Researcher: The target is shikimate kinase from a Bacteroidales bacterium: MHTTDRIFLVGFMGSGKTTAGRKLASRLGWSFIDLDELIERDNGMSVAKIFAERGEEWFRTVESNALREIGNNRNTVISTGGGTPCFFGNMEFMLKNGLTVYLKMTPEKLNRRLSRSTAGRPLLKNIGKKELPGYISALLNERELWYSRAEITIEIERGNISALLSLIKNRLG

The starting nanobody is: QVQLVETGGGLVQPGGSLRLSCTASGFTIRFSTLTWYRQAPGKQRELVAVITSIRGITNYTDSVRGRFTISRDNTKNMVYLQMNSLKPEDTAVYYCNVEYLDSWGQGTQVTVSS

Modelled complex:
């Protein structure tokens, strides 16, 4: 049994983890799982609704359990939620059970992407253009402690995963 | 059910201080990024301050930076907004919230008048 048949993508909301992850899985001939989508499917409601009805602690518990269930899958790329690494030893689990990749994006680029993507995001609905950079800065500063532990850190331009694929193939041998 | 209840508002003269409190029920705040918003008459609700869940990193809108301080007490399940050097333009209803909650409490009125 080798330890490199799972790839975990971590990074801030809006960093393109799902798009990049789907492309990467296709290029590797692997399965793709979006952790938030799995949780939504298993619970019959959106992450936002789970959070509003059950609270963040309940969501983080379900998230942690779901992560550990899919940690047994083989040849799978997993896109995790923006907060996933920060709770319940999840980053440690991912480091022990697969190859971890941080899709890093500058605060400026995140601000532009999150400003444009307002539909269905309570955060963006209630935060003005003037206040959004400070909000992103505070939350990203906190989460960077976990994201930076990833074995690969990369910035991806316009969904081009060629450099990431090369780095991963070097690690796979 | 997740609820947040704001208290501590009142009438104060310019230059004065108030401390707002927000009590959480139905969840523990230790996992949550917490926010304060305010809404002046005839204006849209605006974010005033944020405090993150793990390291307690804070940020503020420019008009209150250096005057307002957000803090949290996870053992009491409360978040606070200390407001110093209050100005008439700080007059508003103040609300606390968590990231994904799509409803609002009644808020607490702060009135700064000469």
């Amino acid at each position: 049994m080798h330890t490199t048949d799972r790839i975990f993508l971590v990074g801030f909301m809006g960093s393109g983890k799902t798009t990049a992850g789907r492309k990467l899985a296709s290029r590797l001939g692997w399965s793709f799982i979006d952790l938030d989508e799995l949780i939504e499917r298993d619970n019959g409601m959106s992450v936002a609704k789970i959070f509003a009805e059950r609270g963040e602690e309940w969501f983080r518990t379900v998230e942690s359990n779901a992560l550990r269930e899919i940690g047994n899958n083989r040849n799978t790329v997993i896109s995790t939620g923006g907060g996933t690494p920060c709770f319940f030893g999840n980053m440690e689990f991912m480091l022990k059970n697969g190859l971890t990749v941080y899709l890093k994006m500058t605060p400026e680029k995140l601000n532009r992407r999150l400003s444009r993507s307002t539909a269905g995001r309570p955060l963006l609905k209630n935060i003005g253009k003037k206040e959004l950079p400070g909000y992103i800065s505070a939350l990203l500063n906190e989460r960077e402690l976990w994201y930076s532990r990833a074995e690969i850190t990369i910035e991806i331009e316009r969904g081009n995963i060629s450099a990431l694929l090369s780095l991963i193939k070097n690690r796979l041998g | 059910q997740v609820q947040l209840v704001e208290t501590g508002g009142g009438l104060v003269q310019p230059g004065g201080s108030l401390r707002l409190s927000c009590t959480a029920s139905g969840f523990t705040i230790r996992f949550s990024t917490l926010t304060w918003y305010r809404q002046a008459p005839g204006k849209q609700r605006e974010l005033v301050a944020v405090i993150t869940s793990i390291r307690g990193i804070t940020n503020y809108t420019d008009s209150v930076r250096g005057r307002f301080t957000i803090s949290r007490d996870n053992t009491k399940n409360m978040v606070y907004l200390q407001m110093n050097s209050l100005k008439p333009e700080d007059t508003a209803v103040y609300y606390c919230n968590v990231e994904y909650l799509d409803s609002w409490g009644q808020g607490t009125q702060v009135t700064v008048s000469s």

Modeller: Every structure and every shift in binding here comes from prediction, not measurement.

Researcher: Numbering the binder sequentially, should S32N in CDR1 be considered a gain-of-binding mutant?

Modeller: No, it is predicted to lose binding badly. Serine hydrogen-bonds to target E56, whereas asparagine yields no reliable pose. It can donate hydrogen bonds too, but may be too bulky here.

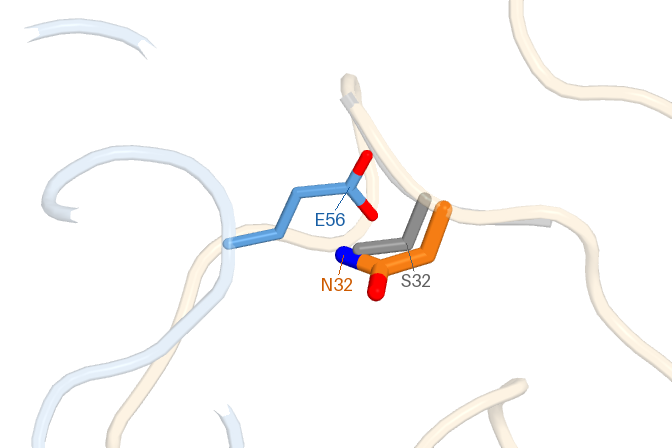
S32N beside target E56, with the old side chain gray, the new one orange and target residues blue. These views use one predicted model apiece and draw its polar contacts as dashes; only those that persist from model to model count as bonds in the text.

Researcher: Does T33V+R55Q strengthen the binder's hold?

Modeller: Yes, predicted binding strengthens, making this the working design. Valine packs against target Y135, which threonine only grazed. In CDR2, glutamine gives up arginine's hydrogen bonds to target N141, keeps the backbone bond to E142 and adds packing on L145. Binder Y37 and E99 also gain hydrogen bonds to target N126. Neither substitution can be credited alone.

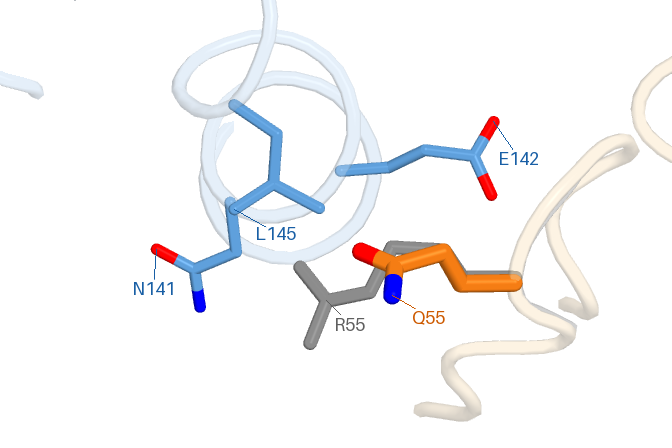
R55Q with target N141, E142 and L145.

Researcher: Tell me whether S53P, in CDR2, leaves binding better or worse.

Modeller: Much worse, by prediction. Serine hydrogen-bonds to target E142 through both side chain and backbone, while the mutant has no dependable pose. Proline lacks both the hydroxyl and the backbone NH, and may distort the loop.

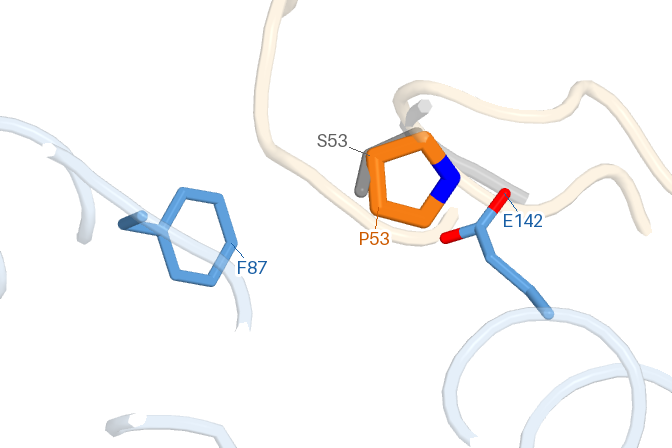
S53P laid onto the earlier design's pose, with target F87 and E142.

Researcher: Does F31L, in CDR1, do anything to binding?

Modeller: Yes, it weakens predicted binding. Phenylalanine lies against target E56, E57, R60, F87 and F88, and leucine no longer reaches E56. Binder R30 gains a salt bridge to target E57, but T28 loses its packing there and E99 loses a hydrogen bond to target N126. The broad ring probably fills this site better.

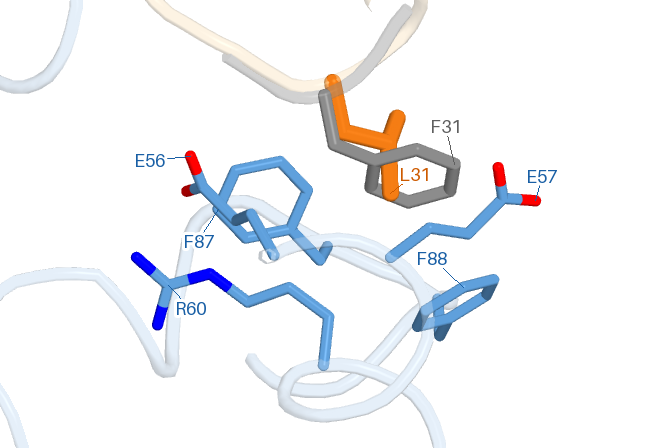
F31L with target E56, E57, R60, F87 and F88.

Researcher: Should E99L, in CDR3, count as a gain of binding?

Modeller: Yes, a gain is predicted, and it joins the working design. Glutamate packs on target L123 and I127 and hydrogen-bonds to N126. Leucine keeps that packing, adds Y135 and bonds to N126 through its own backbone. Some contacts fade at binder V33, N59 and W104, but removing a charge from hydrophobic surroundings plausibly outweighs that.

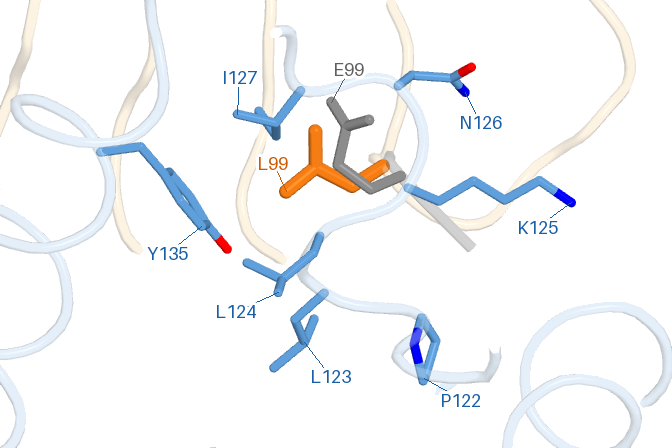
E99L with target P122 through I127, and Y135.

Researcher: Does F31H strengthen the hold?

Modeller: No, modelled binding gets weaker. Histidine hydrogen-bonds to target E57 and still packs on E57 and F87, but loses E56, R60 and F88. Taken with leucine, this suggests the site needs both the size and the nonpolar face of phenylalanine.

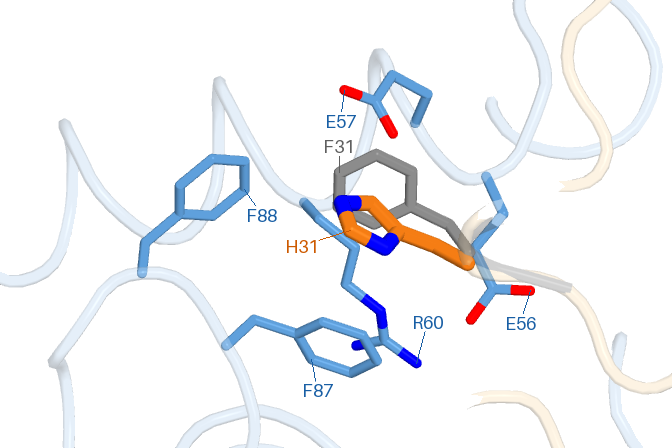
F31H with target E56, E57, R60, F87 and F88.

Researcher: Is binding better or worse with Y100D, in CDR3?

Modeller: Far worse in the prediction. Tyrosine rests on target F51, G55, E56 and P122 and hydrogen-bonds to the E56 backbone. Aspartate gives no trustworthy pose, probably because it removes the ring and brings negative charge near E56.

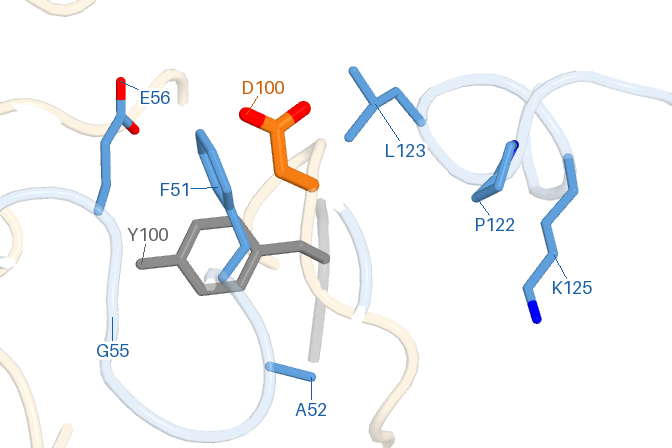
Y100D with target F51, A52, G55, E56, P122, L123 and K125.

Researcher: Does S53M affect binding at all?

Modeller: Yes, it is predicted to weaken it sharply, leaving no convincing pose. In the current working design, serine only brushes target F87 and E142, so lost contacts hardly explain this. With proline also failing, the loop may need a small residue to keep its shape.

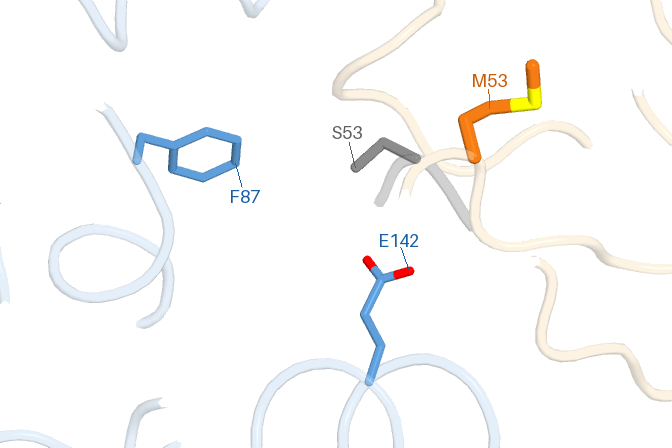
S53M with target F87 and E142.

Researcher: Should S32L be considered a gain-of-binding mutant?

Modeller: No, a large loss is predicted, with no reliable pose. Leucine cannot replace serine's hydrogen bond to target E56. Since polar asparagine fares similarly, size probably matters as well as polarity.

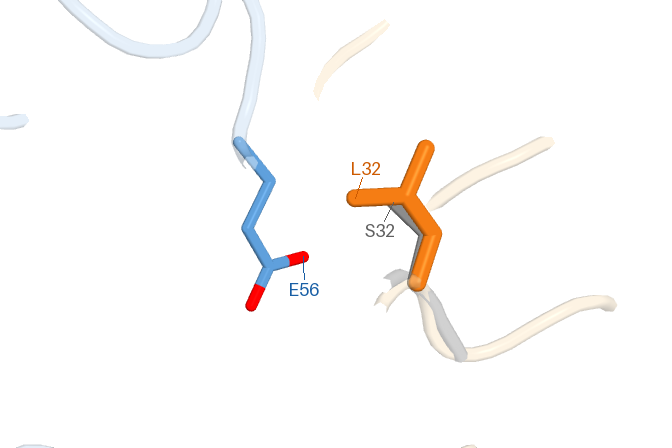
S32L laid onto the earlier design's pose, with target E56.

Researcher: Does T52S, in CDR2, tighten the binder's grip?

Modeller: No, computed binding gets much weaker. Serine keeps the hydrogen bond to target E142 but loses threonine's packing on A138, L139 and E142. Binder S32 also loses its bond to target E56, and I54 its packing on target E142. Threonine's methyl group seems to help seat the whole loop.

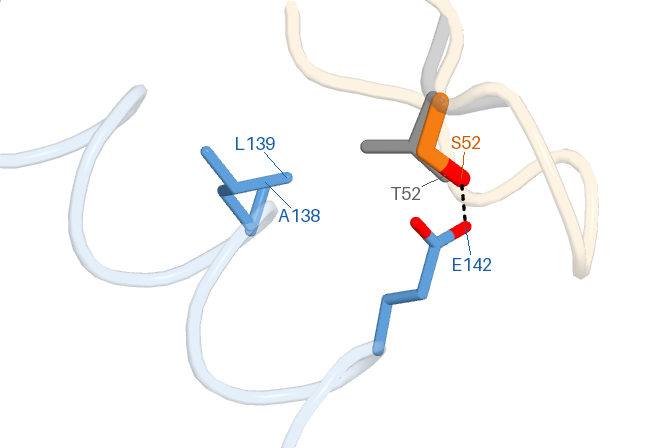
T52S with target A138, L139 and E142.

Researcher: Tell me whether I54V+Y100Q leaves binding better or worse.

Modeller: Much worse, as modelled, and no credible pose emerges. Isoleucine in CDR2 packs on target C86, F87, E142 and W146, and valine is shorter. Glutamine removes the ring that lies on target F51 and P122. Either substitution, or both, could be responsible.

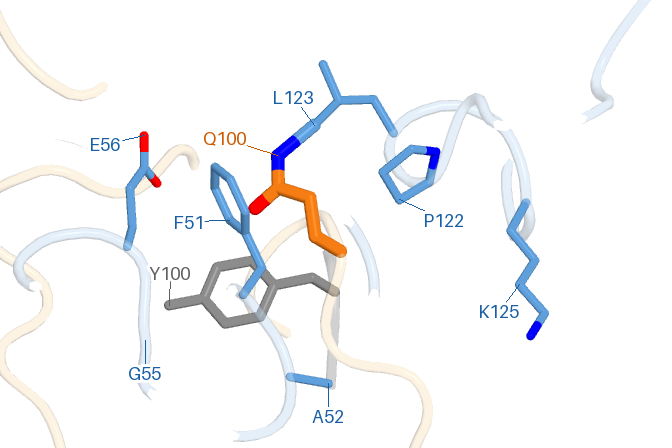
Y100Q with target F51, A52, G55, E56, P122, L123 and K125.

Researcher: Does L99N do anything to binding?

Modeller: Not really, it is predicted to be neutral, so leucine stays. Asparagine keeps the backbone bond to target N126 and the packing on I127, loses L123, and hydrogen-bonds to Y135 instead of packing on it. Binder V33, L47 and W104 pick up contacts. Leucine's advantage over glutamate may therefore owe more to lost charge than to added hydrophobicity.

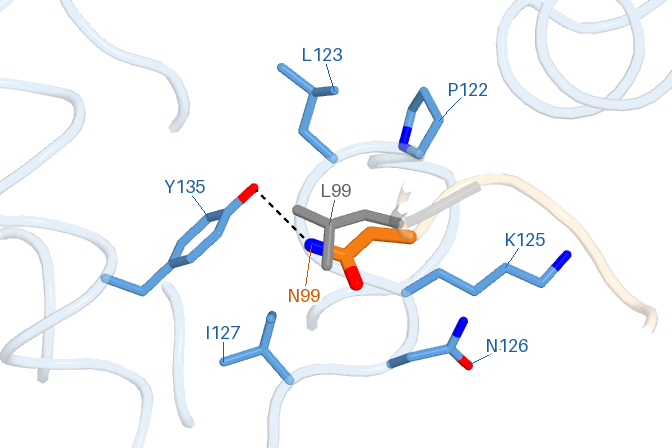
L99N with target P122, L123, K125, N126, I127 and Y135.

Researcher: Should G56F, in CDR2, count as a gain of binding?

Modeller: Yes, it is predicted to gain binding and enters the working design. Glycine and phenylalanine alike make only glancing contact with target E142, so the contacts do not explain the gain.

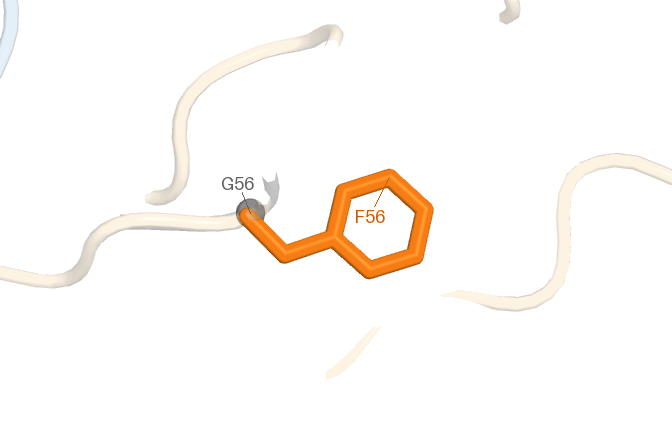
G56F, with no target residue close enough to be drawn.

Researcher: Does V50M, also in CDR2, strengthen the hold?

Modeller: No, expected binding stays roughly where it was, and valine remains. Methionine keeps the packing on target Y135 and extends to A138, while the backbone of binder L47 gains a hydrogen bond to target E131. There seems to be room for a longer nonpolar side chain, but little reward.

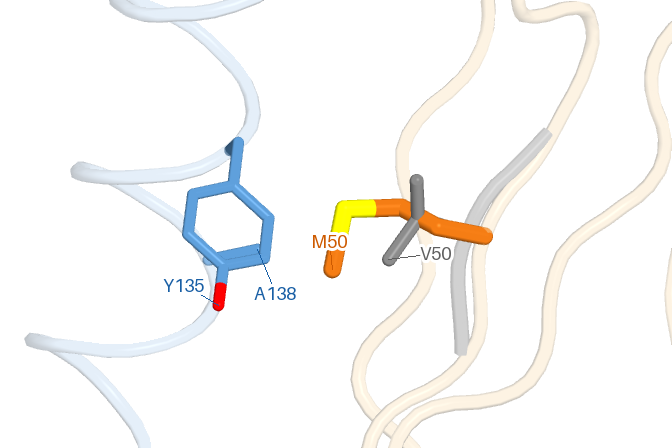
V50M with target Y135 and A138.

Researcher: And does I54R leave binding better or worse?

Modeller: Far worse, by prediction. Arginine keeps the backbone bond to target E142 and still packs on E142 and W146. It trades isoleucine's packing on C86 and F87 for a hydrogen bond to the C86 backbone. A long, charged side chain probably suits this largely hydrophobic pocket poorly.

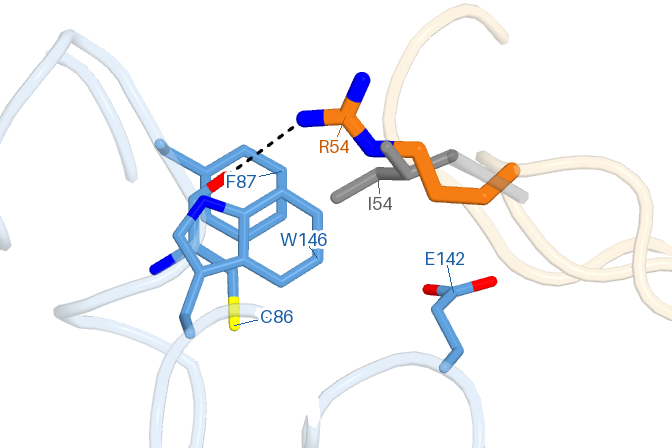
I54R with target C86, F87, E142 and W146.

Researcher: Which design is best overall?

Modeller: The one carrying T33V+R55Q+G56F+E99L, which has a confidently modelled interface and is predicted to bind far better than the start: QVQLVETGGGLVQPGGSLRLSCTASGFTIRFSVLTWYRQAPGKQRELVAVITSIQFITNYTDSVRGRFTISRDNTKNMVYLQMNSLKPEDTAVYYCNVLYLDSWGQGTQVTVSS

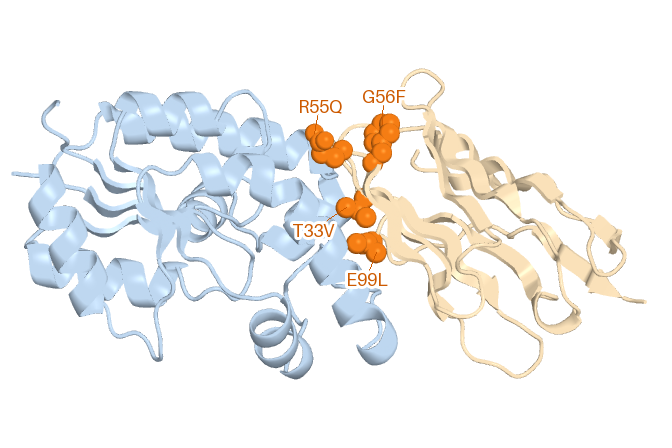
The final complex, with the target pale blue, the binder pale orange and side chains that differ from the start as orange spheres.

Researcher: What does this target want from a binder?

Modeller: The predictions favor large nonpolar or aromatic anchors: binder F31 against target E56, E57, R60, F87 and F88; binder I54 among target C86, F87 and W146; and binder Y100 on target F51 and P122. They also favor small hydroxyl residues, with binder S32 bonding to target E56, T52 both packing on and bonding to target E142, and serine kept at 53.

Binder position 99 does best uncharged, with leucine or asparagine beside target I127 and Y135, and position 50 accepts valine or methionine. V33 and Q55 are favored as a pair, and F56 for reasons that remain unclear. The models argue against a smaller side chain at 31, bulk at 32 or 53, proline at 53, losing the methyl at 52, arginine at 54 and acidic residues at 99 or 100.